Mutations in a minibinder against a peptidase S26 domain

The target was a peptidase S26 domain-containing protein from Actinomycetota, of which the sequence used may be a single domain. The site consisted of strands and nearby loops bearing many hydrophobic and several basic side chains. All structures and effects on binding described here were computed, not measured.

Target sequence: MFGFSTVVVSGNSMSPAYNQGDFLLIRSLSGQRHTFSIGQVYLVQDPNREGVKLLKRLKESRMEHGIIRYWVEGDSKESNDSRSWGWLEGDKFVGKVLLRYRKG

Starting 63-residue binder: MTEEELREEAIRLIREIAEEGYTEEKVLRIVRLAKRLPAPVRSELFIMLIKVLGLEPGQIHAN

The predicted pose of the binder on its target:
């Protein structure tokens, strides 16, 4: 409904860039085609757990047969991300982190 | 613009949102101004902005 949201970071998959308790402003990415930027942090839908959203950094994009696929990773080695999921399509990108406005 | 001018412009935009409602452009402009400001000022501005937007923080598991 609204084009913006806020989230509080839980866990450490994006440490040290974003840490437990940090408050982030998110721009919603629903309903339209978006261009995603390498190095930018996004809120992504976990491909294996319905309703679960995670913070991940876009590391690589690739055009294959007219379909753009995306590789995302948490900044921590403990992150569950494309290293186990493989490539994602753009419909998994549900928000863009605009800034951290409060440290936890 | 000086830091004082950046802060005053951001506050002006926040007040416009409170009185007239938001647009995506106004919020993104506030974000751009806030990125040029020290972290304590940015936090102060966004606490105000979040209140006028009526947002409540959700939790994200960064797994």
């Amino acid at each position: 409904m609204f084009g913006f949201s806020t989230v509080v970071v839980s866990g450490n998959s994006m440490s040290p860039a974003y840490n437990q308790g940090d408050f982030l402003l998110i721009r919603s990415l629903s309903g339209q085609r978006h261009t995603f930027s390498i190095g930018q942090v996004y809120l992504v839908q976990d491909p294996n757990r319905e309703g679960v959203k995670l913070l991940k950094r876009l590391k690589e994009s690739r055009m294959e047969h007219g379909i753009i696929r995306y590789w995302v990773e948490g900044d921590s080695k403990e992150s569950n991300d494309s290293r186990s999921w493989g490539w994602l399509e753009g419909d998994k990108f549900v928000g863009k982190v605009l800034l951290r406005y409060r440290k936890g | 613009m000086t830091e004082e001018e950046l802060r005053e412009e951001a506050i002006r935009l926040i007040r416009e949102i409170a009185e007239e409602g938001y647009t995506e452009e106004k919020v993104l402009r506030i974000v751009r101004l806030a990125k040029r400001l020290p972290a304590p000022v940015r936090s102060e501005l966004f606490i105000m902005l979040i209140k006028v937007l009526g947002l409540e923080p959700g939790q994200i598991h960064a797994n």

In the starting model, the binder's second and third helices lay against target residues including Phe4, Arg27, Leu98, Leu99 and Tyr101, while its C-terminal tail made backbone hydrogen bonds along the target from Thr6 to Ser13. Each mutant was compared with its parent, the best design at that point.

F46I, in the third helix, greatly improved predicted binding. Phe46 had rested against target Leu25, Leu99 and Tyr101, and Ile46 kept the latter two. Binder Ile47 now also reached Tyr101, and the backbone of binder Glu56 hydrogen-bonded to target Thr6. The smaller hydrophobic side chain may have let the helix settle more closely. This mutant became the parent.

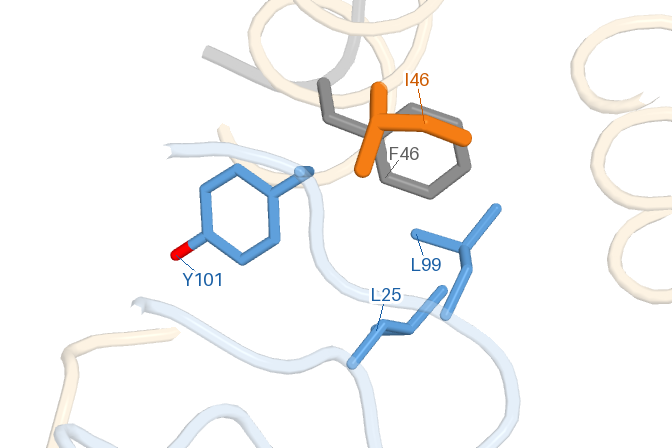
F46I, with the old side chain in gray, the new one in orange and target Leu25, Leu99 and Tyr101 in blue. Only one of the repeated predictions is pictured each time, with dashes for its possible hydrogen bonds; the text follows the consensus of the predictions, so the two can differ.

I50H, one turn along, was predicted to destabilize the complex severely. Ile50 had contacted target Thr6 and Tyr101; histidine stayed against Tyr101 and hydrogen-bonded to Thr6. However, binder Leu28, Ile47 and Leu55 lost their respective contacts with target Arg27, Tyr101 and Ser5. The hydrogen bond apparently did not make up for placing a polar ring in hydrophobic packing.

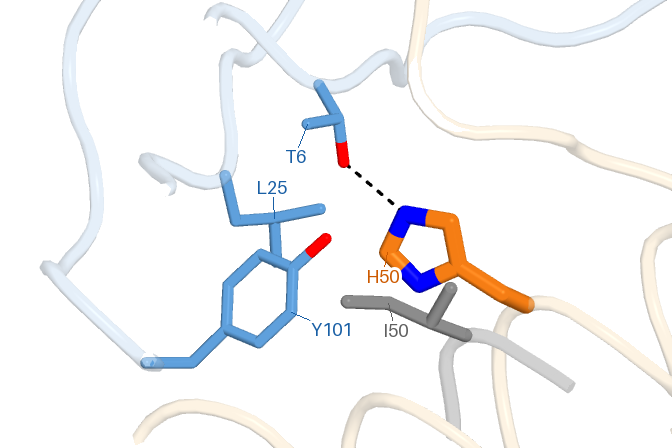
I50H beside target Thr6, Leu25 and Tyr101.

Q59R, in the loop before the binder's strand, left predicted binding essentially unchanged and was not kept. Both glutamine and arginine only grazed target Val8, so the added charge seemingly had little to act on, although a few neighboring contacts shifted.

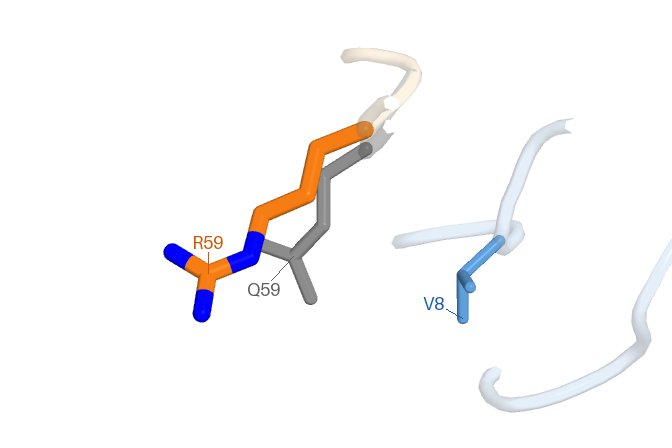
Q59R near target Val8.

E24R, in the second helix, came out behind in the prediction. Contact with target Phe4 persisted, but the salt bridge from Glu24 to target Arg27 gave way to two positive charges close together, a likely source of repulsion.

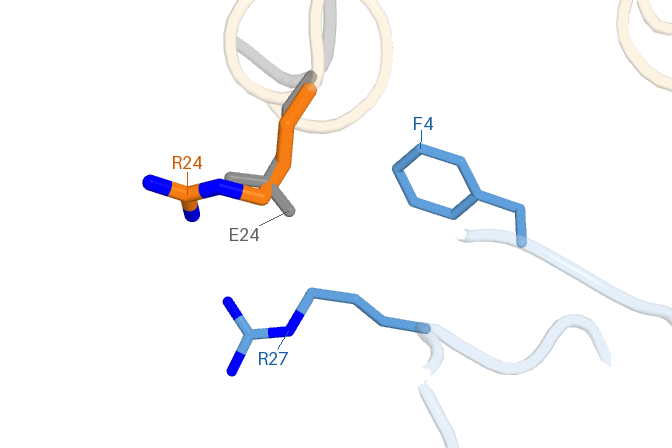
E24R with target Phe4 and Arg27.

With E24W at the same position, predicted binding was sharply reduced. Tryptophan lay across target Gly3, Phe4 and Arg27 but could not form the salt bridge. Together, the two mutants suggested that the negative charge mattered more than broader contact, and Glu24 was retained.

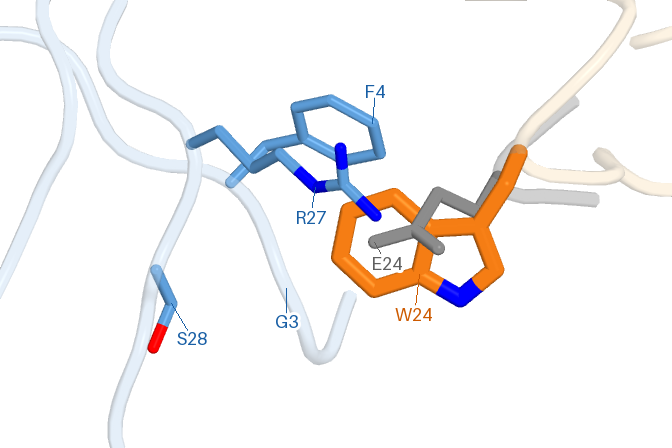
E24W among target Gly3, Phe4, Arg27 and Ser28.

A62I, in the binder's strand, came out about level with the parent and was not adopted. Alanine had made backbone hydrogen bonds to target Ser10 and Ser13. Isoleucine kept the Ser10 bond and reached target Leu55, but the Ser13 bonds disappeared, as did the bond from binder Ile60 to Ser10. The gain and losses may have canceled.

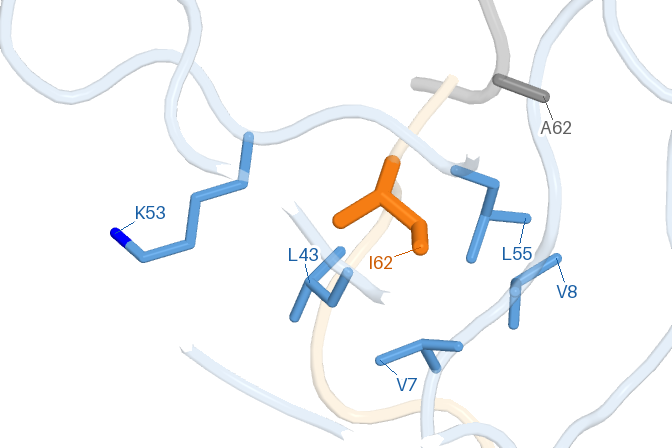
A62I, with the old binder superposed on the new pose, near target Val7, Val8, Leu43, Lys53 and Leu55.

The loop mutation P57W was predicted to diminish binding. Both residues sat against target Phe23, but in the mutant, target Thr6 lost its contact with binder Leu55 and its hydrogen bond to binder Glu56. Proline's compact, rigid ring may have helped to position the loop.

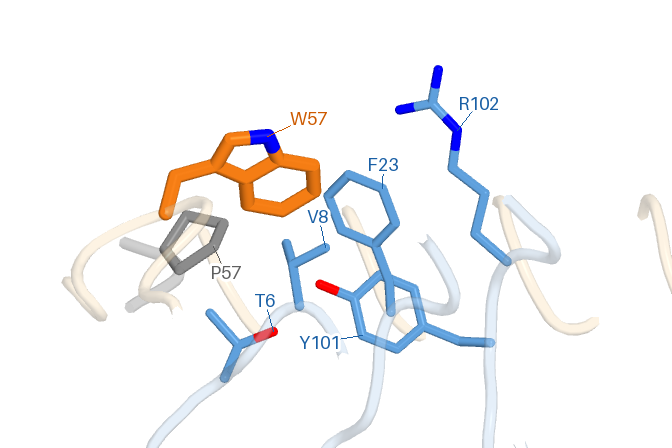
P57W with target Thr6, Val8, Phe23, Tyr101 and Arg102.

I46Y fell far behind the parent in the prediction. Tyrosine contacted target Leu99 and Tyr101 as isoleucine had, and binder Leu-neighboring position Ile50 gained target Leu25. Yet binder Val31 parted from target Leu98, and binder Lys35 lost both its hydrogen bond to the Leu98 backbone and its contact with Leu99. As with the original phenylalanine, an aromatic ring appeared too bulky here.

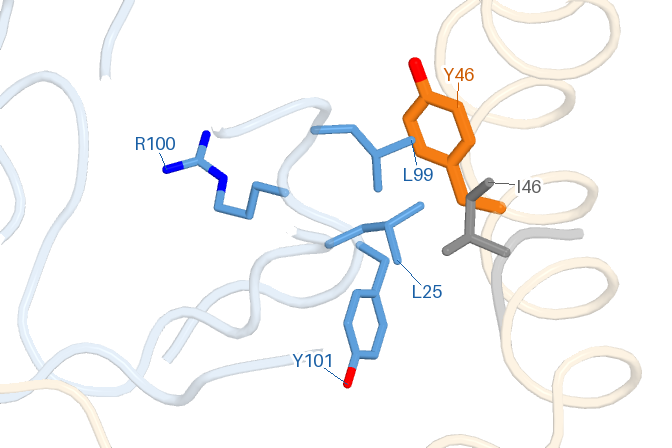
I46Y beside target Leu25, Leu99, Arg100 and Tyr101.

H61Y, in the strand, had no appreciable effect on predicted binding. His61 had only brushed target Ser10, Lys53, Leu54 and Leu55. Tyrosine made firmer contact with Ser10, while binder Glu56 lost its hydrogen bond to target Thr6. The parent kept histidine.

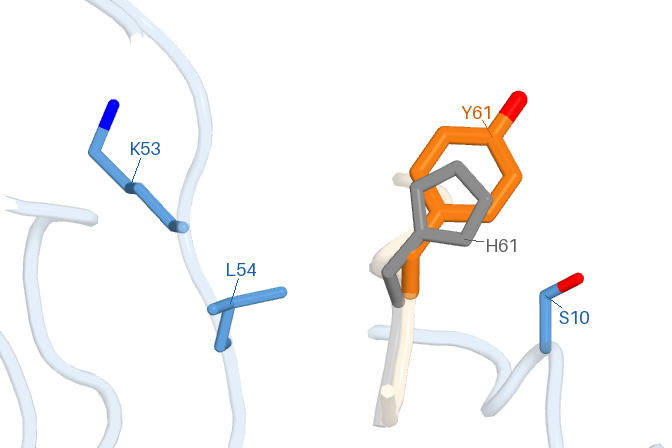
H61Y near target Ser10, Lys53 and Leu54.

L49H, in the third helix, greatly reduced predicted binding. Leucine had made marginal contact with target Leu25, and histidine made no consistent contact with the target. So small a difference did not explain the result, though a polar ring may have disturbed the binder's own packing.

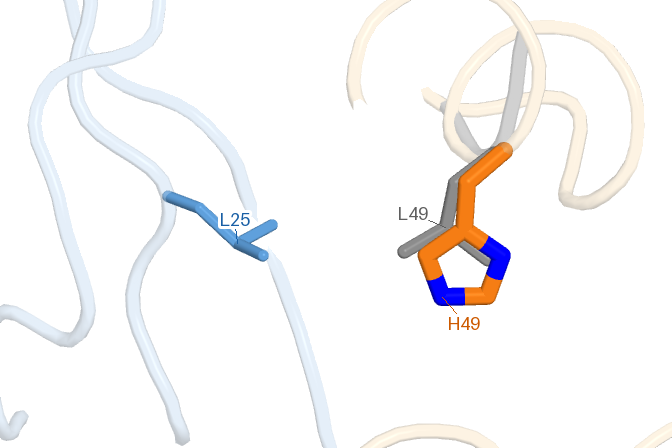
L49H with target Leu25.

I46R was predicted to destabilize the complex strongly. Arginine kept the contact with target Leu99 but lost Tyr101. As with tyrosine, binder Ile50 gained target Leu25, while binder Val31 lost target Leu98 and binder Lys35 lost both Leu98 and Leu99. A long, charged side chain seemed ill suited to this hydrophobic patch, and Ile46 stayed.

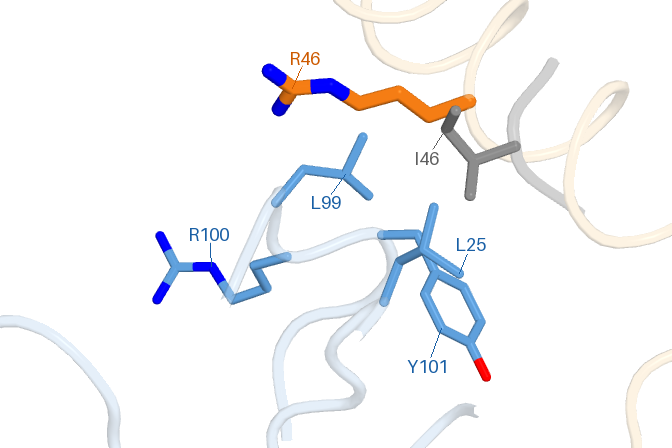
I46R among target Leu25, Leu99, Arg100 and Tyr101.

L28Y, in the second helix, came out far behind in the prediction. Leucine had touched target Phe4, Arg27 and Leu98. Tyrosine retained the last two and added a hydrogen bond to Arg27, but lost Phe4, suggesting that the larger ring fitted poorly among the three.

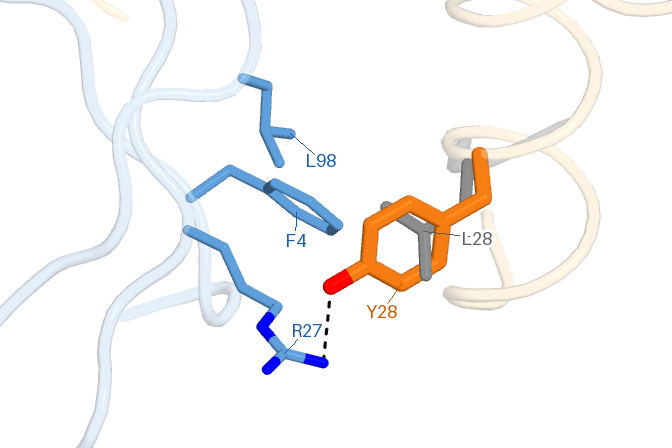
L28Y beside target Phe4, Arg27 and Leu98.

L28S also reduced predicted binding, though less severely. Serine maintained none of leucine's target contacts, presumably because it was too short and polar. Leaving the space unfilled appeared less costly than crowding it, and Leu28 was retained.

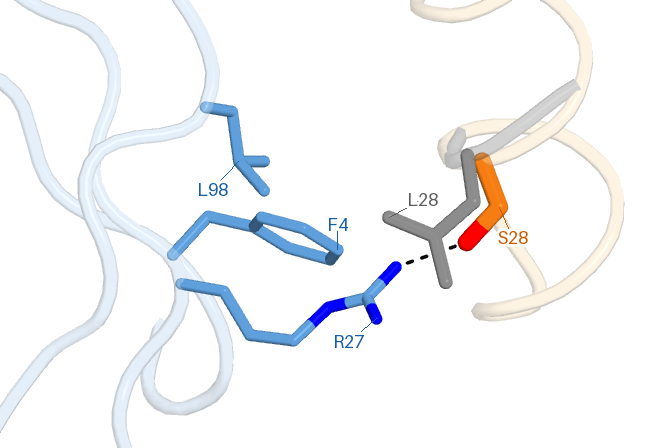
L28S with target Phe4, Arg27 and Leu98.

R42Y, in the third helix, was predicted to diminish binding. Tyrosine preserved arginine's contact with target Leu99 and hydrogen-bonded to the backbone of target Arg100. Farther away, target Thr6 gained a contact with binder Pro57 but lost those with binder Leu55 and Glu56. The local contacts offered no clear explanation.

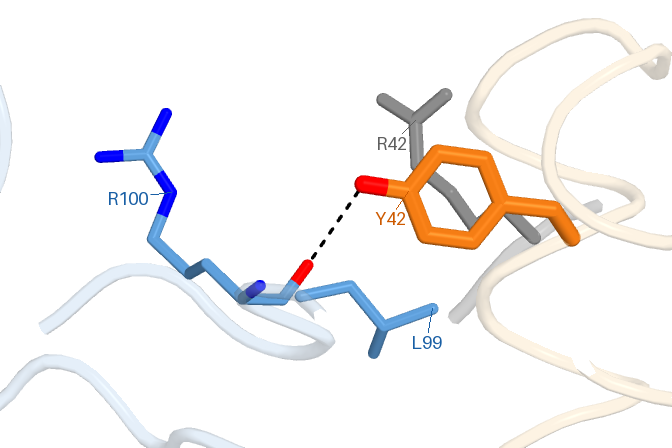
R42Y near target Leu99 and Arg100.

With L49M, predicted binding was about unchanged, and leucine was kept. Methionine, like leucine, only skimmed target Leu25. The contrast with histidine suggested that this position needed hydrophobic character, perhaps for the binder's own fold.

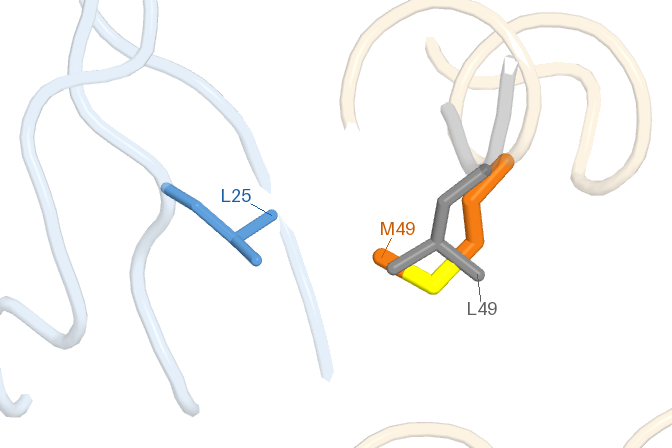
L49M beside target Leu25.

I50L was predicted to boost binding and was carried forward. Leucine kept isoleucine's contact with target Tyr101 but gave up Thr6, and binder Leu55 moved off target Ser5 and Thr6. Backbone pairing with Thr6 passed from binder Gly58 to Gln59 and Ile60, although Gly58 still made a different hydrogen bond to it. Moving the side-chain branch outward may have allowed the tail to pair in a shifted register.

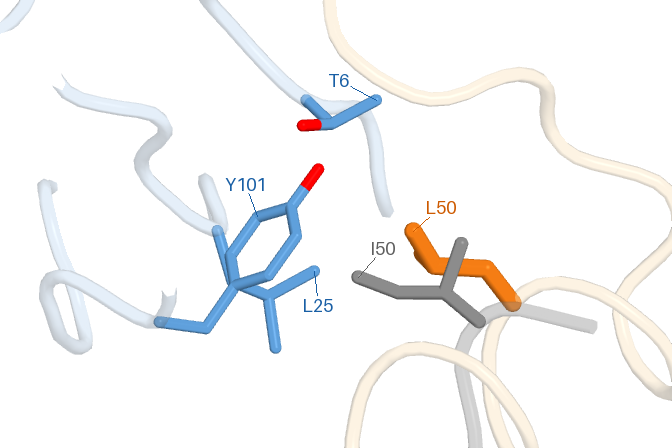
I50L with target Thr6, Leu25 and Tyr101.

The best design overall carried F46I and I50L. It came out far ahead of the start in the prediction, and its interface was modeled with confidence.

Final sequence: MTEEELREEAIRLIREIAEEGYTEEKVLRIVRLAKRLPAPVRSELIIMLLKVLGLEPGQIHAN

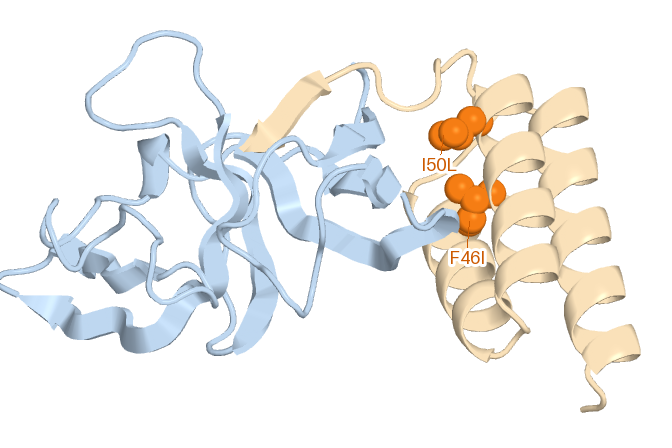
The final complex, with the target in pale blue, the binder in pale orange and the side chains changed by F46I and I50L as orange spheres.

Overall, the predictions favored medium-sized aliphatic side chains on the binder's helices: isoleucine at 46 against target Leu99 and Tyr101, leucine at 50 against Tyr101, leucine at 28 against target Leu98, and leucine or methionine at 49. They also favored glutamate at 24 opposite target Arg27, proline at 57 beside target Phe23, and arginine over tyrosine at 42. The tail engaged target Thr6, Val8, Ser10, Lys53 and Leu55 largely through its backbone, and the substitutions tried at binder positions 59, 61 and 62 made little difference. The predictions argued against aromatic bulk at 24, 28, 46 and 57, arginine at 24 and 46, histidine at 49 and 50, and serine at 28.